User: The target is a DUF2147 domain-containing protein from Paracoccaceae.

Target sequence: MVFRPYLFAAVLISASVAALSAQADPIQGTWQVEPDHKGQVGQVVIRRCGESFCGRVVKVHDSTGKSVVTRSMGRDLFWGLKAKGNGRYEGGRVWVPLYDREYDAKAQLRGDRLRVLGCIGPLCDGQTWFRSR

Starting nanobody, numbered sequentially along the chain: QVQLVESGGGLVQAGGSLRLSCAASGITIGRYNTGWYRQAPGKERELVAGIRRLDGKIYYADSVKGRFTISRDNAKNTVYLQMNSLKPEDTAVYYCAAMRFGRNFYAYWGQGTQVTVSS

All structures and binding outcomes here are computer predictions, not measurements.

How does the first trial, phenylalanine 105 to leucine in the binder's CDR3, fare?

Expert: It ranks worse than the start. Phe105 rests against the target's Val96 and Tyr103. Leucine may cover that hydrophobic surface less well, but the variant has no reliable pose to confirm it.

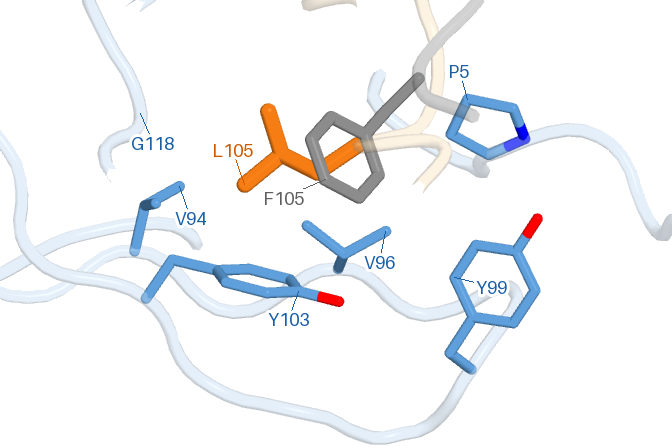
Phenylalanine 105 to leucine, overlaid on the earlier pose near target Val96 and Tyr103, with the old side chain gray, the new one orange and target residues blue. Each close-up shows one of several predicted models, with close polar atoms joined by dashes; some don't hold up in repeat predictions, and the text doesn't count them.

User: What about arginine 53 to histidine, in CDR2?

Expert: This also ranks worse. Arg53 forms a salt bridge with target Asp125, despite lying near the target's positive Arg115. Histidine, shorter and mostly neutral, probably loses that bridge, though its placement is uncertain.

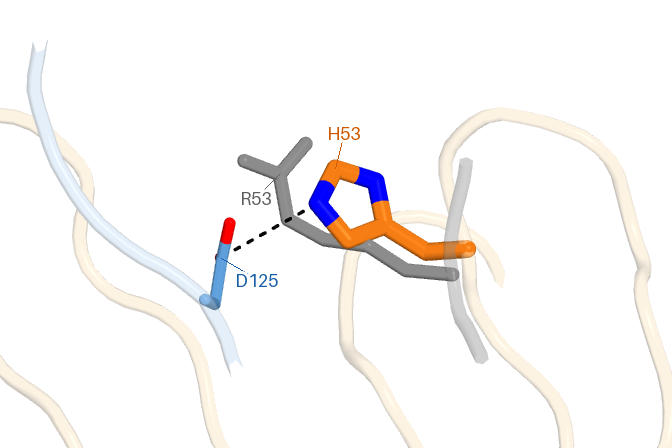
Arginine 53 to histidine, beside target Asp125.

User: And alanine 107 to tryptophan, in CDR3?

Expert: The design ranks worse. Ala107 only grazes the target's Tyr99 and Tyr103. Tryptophan may be too bulky for the gap, but this complex cannot be modelled with confidence.

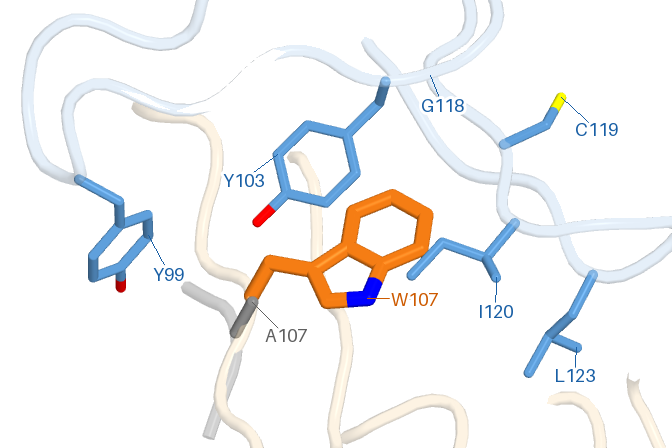
Alanine 107 to tryptophan, near target Tyr99, Tyr103 and Ile120.

User: Next door, tyrosine 108 to phenylalanine?

Expert: It ranks about the same and is not kept. Either ring just brushes target Tyr99, so the hydroxyl seems to matter little.

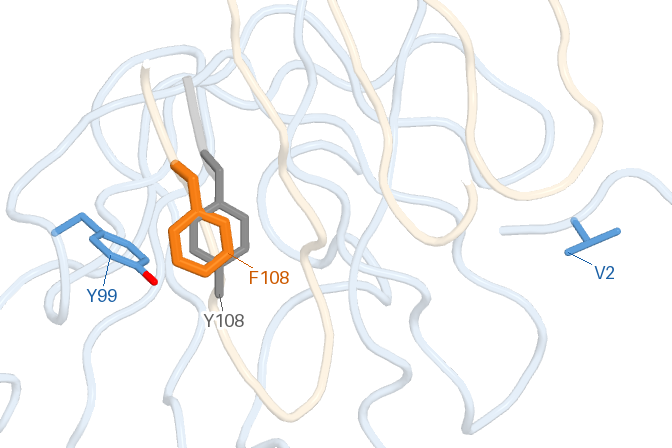
Tyrosine 108 to phenylalanine, near target Val2 and Tyr99.

User: What happens with methionine 99 to asparagine plus phenylalanine 105 to isoleucine, both in CDR3?

Expert: Together they rank worse. Met99 lies against target Ile120, Leu123 and Cys124, and Phe105 against target Val96 and Tyr103. The new pose is unclear, and the cause could be a polar amide on a greasy patch, the missing ring, or both.

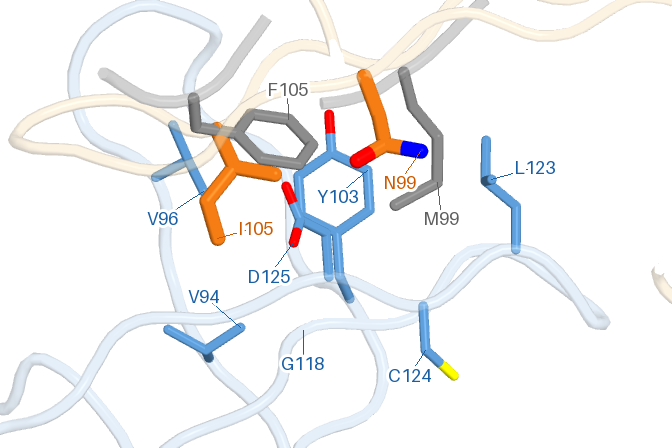
Methionine 99 to asparagine and phenylalanine 105 to isoleucine, with target Val96, Tyr103, Leu123 and Cys124.

User: How about alanine 107 to leucine?

Expert: This ranks better and becomes the best design so far. Where alanine hardly reached, Leu107 packs against target Tyr99, Tyr103 and Ile120, and its backbone hydrogen-bonds to that Tyr99. A medium-sized hydrophobic side chain seems to fill the space without tryptophan's bulk.

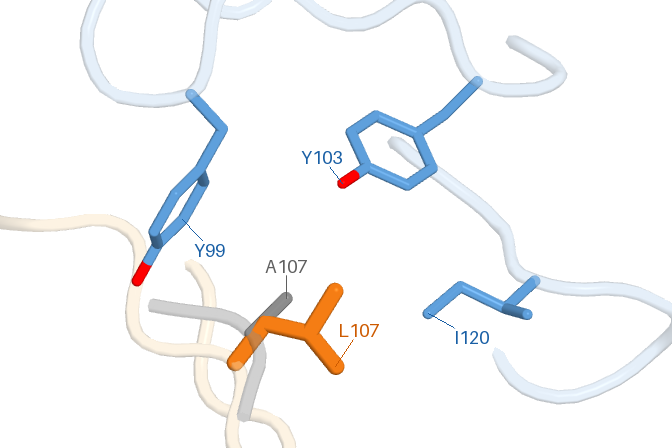
Alanine 107 to leucine, among target Tyr99, Tyr103 and Ile120.

User: On that design, arginine 53 to serine with leucine 54 to tyrosine, in CDR2?

Expert: The pair ranks far worse. Arg53 pairs with target Asp125, while Leu54 only skims target Arg115. Losing the salt bridge is a plausible cause, but no dependable pose emerges and the tyrosine may contribute.

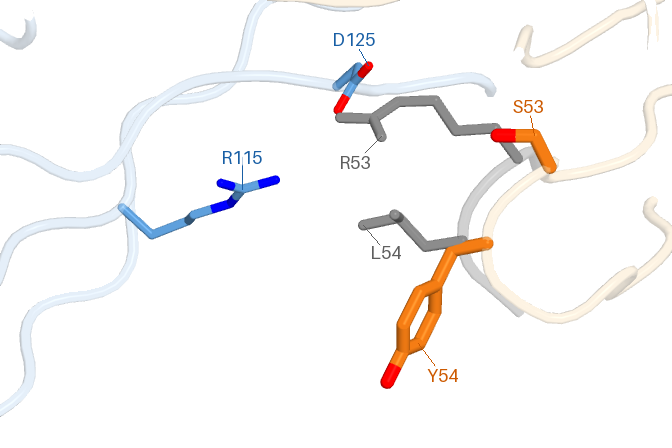
Arginine 53 to serine and leucine 54 to tyrosine, overlaid on the earlier pose near target Arg115 and Asp125.

User: What does asparagine 33 to phenylalanine do in CDR1?

Expert: It ranks far worse. Asn33 touches target Leu123 and hydrogen-bonds to target Asp125. A phenyl ring cannot make that bond and may crowd the site, though the new arrangement is unresolved.

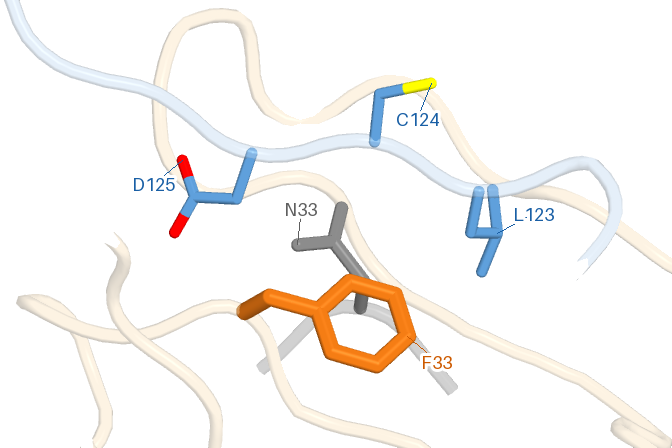
Asparagine 33 to phenylalanine, beside target Leu123, Cys124 and Asp125.

User: And asparagine 33 to isoleucine?

Expert: Isoleucine ranks worse, again without a trustworthy pose. Both replacements remove the amide facing target Asp125, which suggests this position needs a small polar group.

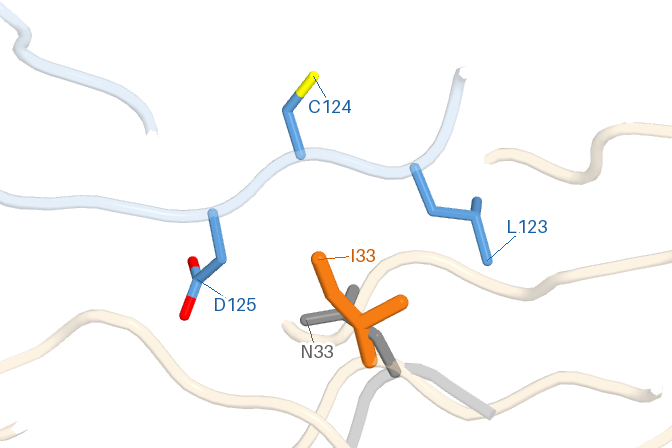
Asparagine 33 to isoleucine, beside target Leu123, Cys124 and Asp125.

User: What about methionine 99 to leucine together with leucine 107 to valine?

Expert: The combination ranks far better, and both edits carry forward. Leu99 keeps methionine's contacts with target Ile120 and Leu123, but not Cys124. Val107 gives up target Tyr99, gains Val96 and retains Tyr103 and Ile120.

The pose also shifts. The binder's Arg53 is no longer close to target Arg115, packs against Asp125 and hydrogen-bonds to the backbone of Gly126. Binder Phe101 gains target Val94, while binder Tyr59 leaves target Pro122 and binder Gly102 loses its backbone bond to target Gln127. The more compact side chains may let the nanobody settle better, but neither edit can be credited alone.

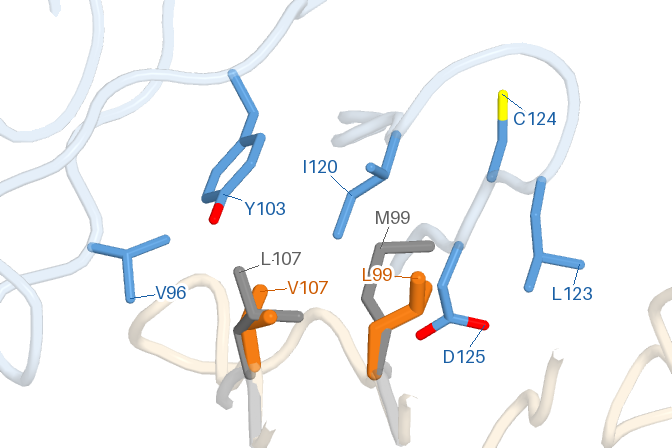
Methionine 99 to leucine and leucine 107 to valine, with the old binder overlaid on the new pose, near target Val96, Tyr103, Ile120 and Leu123.

User: In this setting, how does phenylalanine 105 to leucine do?

Expert: It ranks worse than the best design so far. Phe105 now spans target Val94, Val96, Tyr103, Gly118, Cys119 and Ile120, whereas leucine reaches only Val96 and Tyr103. The binder shifts, gaining some contacts but losing others, including its Arg53 bond to target Gly126. The broad ring appears to hold the pose in place.

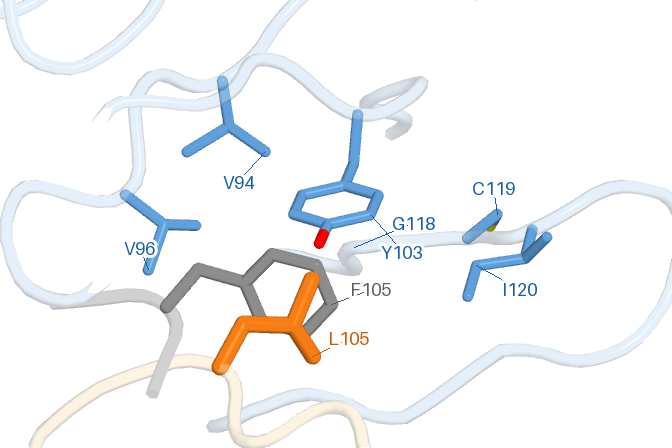
Phenylalanine 105 to leucine, among target Val94, Val96, Tyr103 and Ile120.

User: And arginine 52 to tyrosine in CDR2, with phenylalanine 105 to valine?

Expert: That trial ranks worse. Arg52 scarcely meets target Leu123, while Tyr52 packs against it and hydrogen-bonds to the backbone of target Pro122. Val105, however, keeps only target Val96 of the ring's partners, adding packing and a backbone bond to target Tyr99 as the pose moves. The lost ring may outweigh these gains, though the edits are not tested separately.

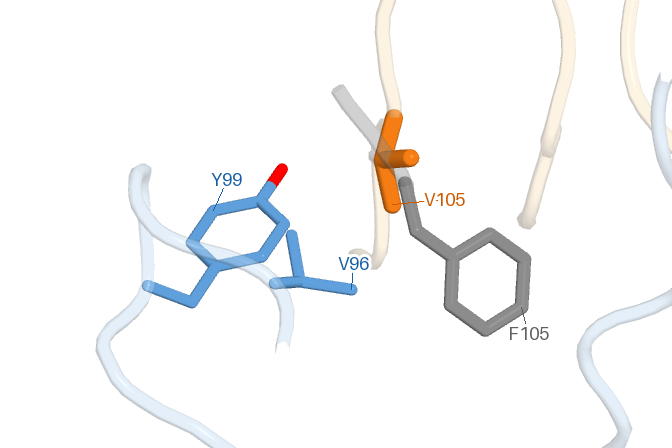
Phenylalanine 105 to valine, with the old binder overlaid on the new pose, near target Val96 and Tyr99.

User: What about arginine 103 to tyrosine, in the binder's CDR3?

Expert: It ranks better, giving a new best design so far. Arg103 has a salt bridge to target Asp36, a hydrogen bond to Gln40 and contact with Val60. Tyrosine gives up the bridge but keeps the hydrogen bond, and lies against target Val33, Asp36, Gln40, Val57, Val60 and Thr70. This partly hydrophobic patch seems to favor a ring with a polar tip over a charge.

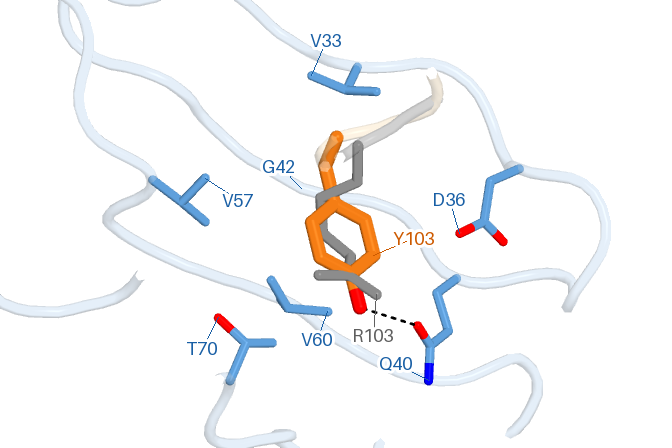
Arginine 103 to tyrosine, among target Val33, Asp36, Gln40, Val57, Val60 and Thr70.

User: Then arginine 53 to isoleucine with phenylalanine 105 to tyrosine?

Expert: These rank far worse, and the binder cannot be placed reliably. Isoleucine cannot reproduce arginine's bonds to target Asp125 and Gly126, and tyrosine may push a hydroxyl into the hydrophobic site by target Val94 and Val96. Either edit could be responsible.

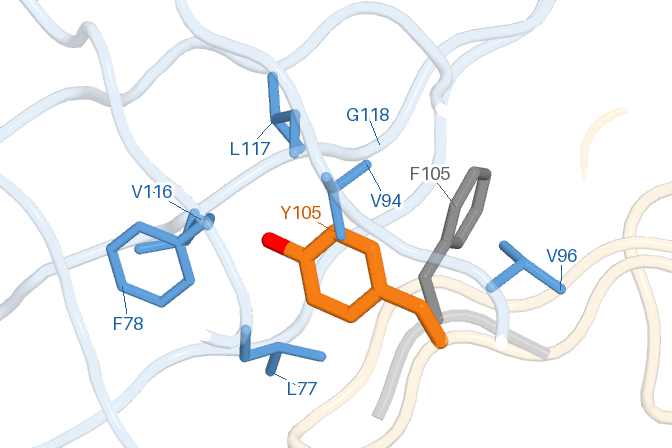
Phenylalanine 105 to tyrosine, overlaid on the earlier pose near target Leu77, Phe78, Val94 and Val96.

User: How does phenylalanine 101 to tyrosine, in CDR3, compare?

Expert: The ranking is essentially unchanged, so phenylalanine stays. Both residues contact target Val94, Val116, Leu117 and Gly118 and bond through their backbone to target Asp125. Tyrosine loses target Leu77 and Trp129, apparently at little cost.

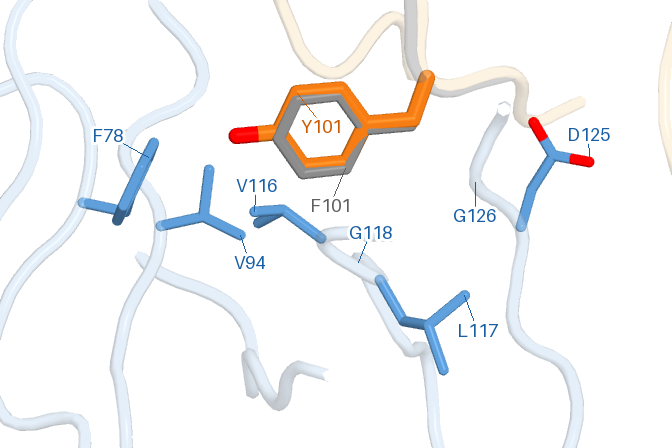
Phenylalanine 101 to tyrosine, near target Val94, Val116, Leu117 and Asp125.

User: With the binder's Tyr103 in place, what does phenylalanine 105 to leucine do?

Expert: Once more it ranks worse. Leucine retains target Val94, Val96, Tyr103 and Gly118 but misses Cys119 and Ile120, and the binder's Tyr103 loses its hydrogen bond to target Gln40. Leucine probably underfills this site.

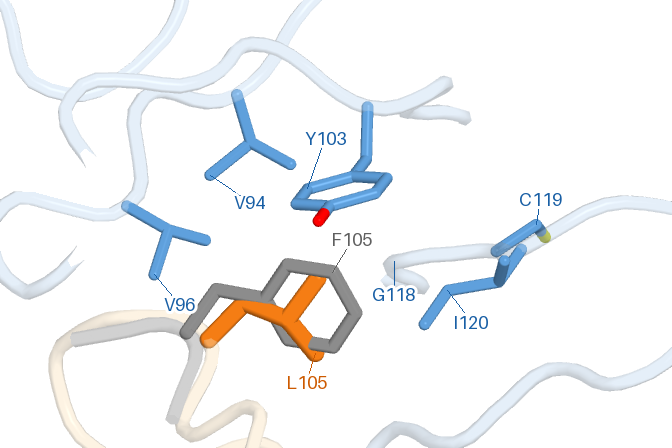
Phenylalanine 105 to leucine, with target Val94, Val96, Tyr103, Cys119 and Ile120.

User: Which design is best overall?

Expert: The one carrying methionine 99 to leucine, arginine 103 to tyrosine and alanine 107 to valine, all in CDR3. It ranks far better than the start, and its interface is predicted with confidence.

Final sequence: QVQLVESGGGLVQAGGSLRLSCAASGITIGRYNTGWYRQAPGKERELVAGIRRLDGKIYYADSVKGRFTISRDNAKNTVYLQMNSLKPEDTAVYYCAALRFGYNFYVYWGQGTQVTVSS

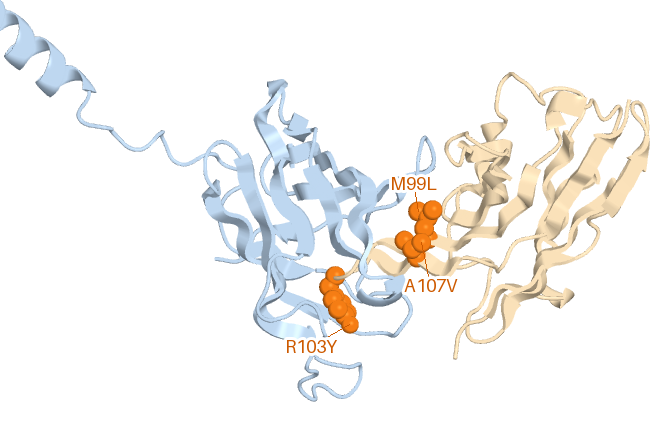
The whole final complex, with the target pale blue, the binder pale orange and side chains that differ from the start as orange spheres.

User: What does this target want from a binder?

Expert: The predictions favor a CDR3 with well-sized hydrophobic side chains. They prefer phenylalanine at 105 against target Val94, Val96 and Ile120, accept phenylalanine or tyrosine at 101, and favor tyrosine at 103 by target Gln40 and Val60. Leucine at 99 and valine at 107 do well together around target Ile120, which the binder's framework residues Tyr37 and Trp109 also contact.

Near target Asp125 they favor polar partners: arginine at 53 for the salt bridge and asparagine at 33 for hydrogen bonding. They argue against replacing Phe105 or Arg53, putting bulky hydrophobic residues at 33, or going as large as tryptophan at 107.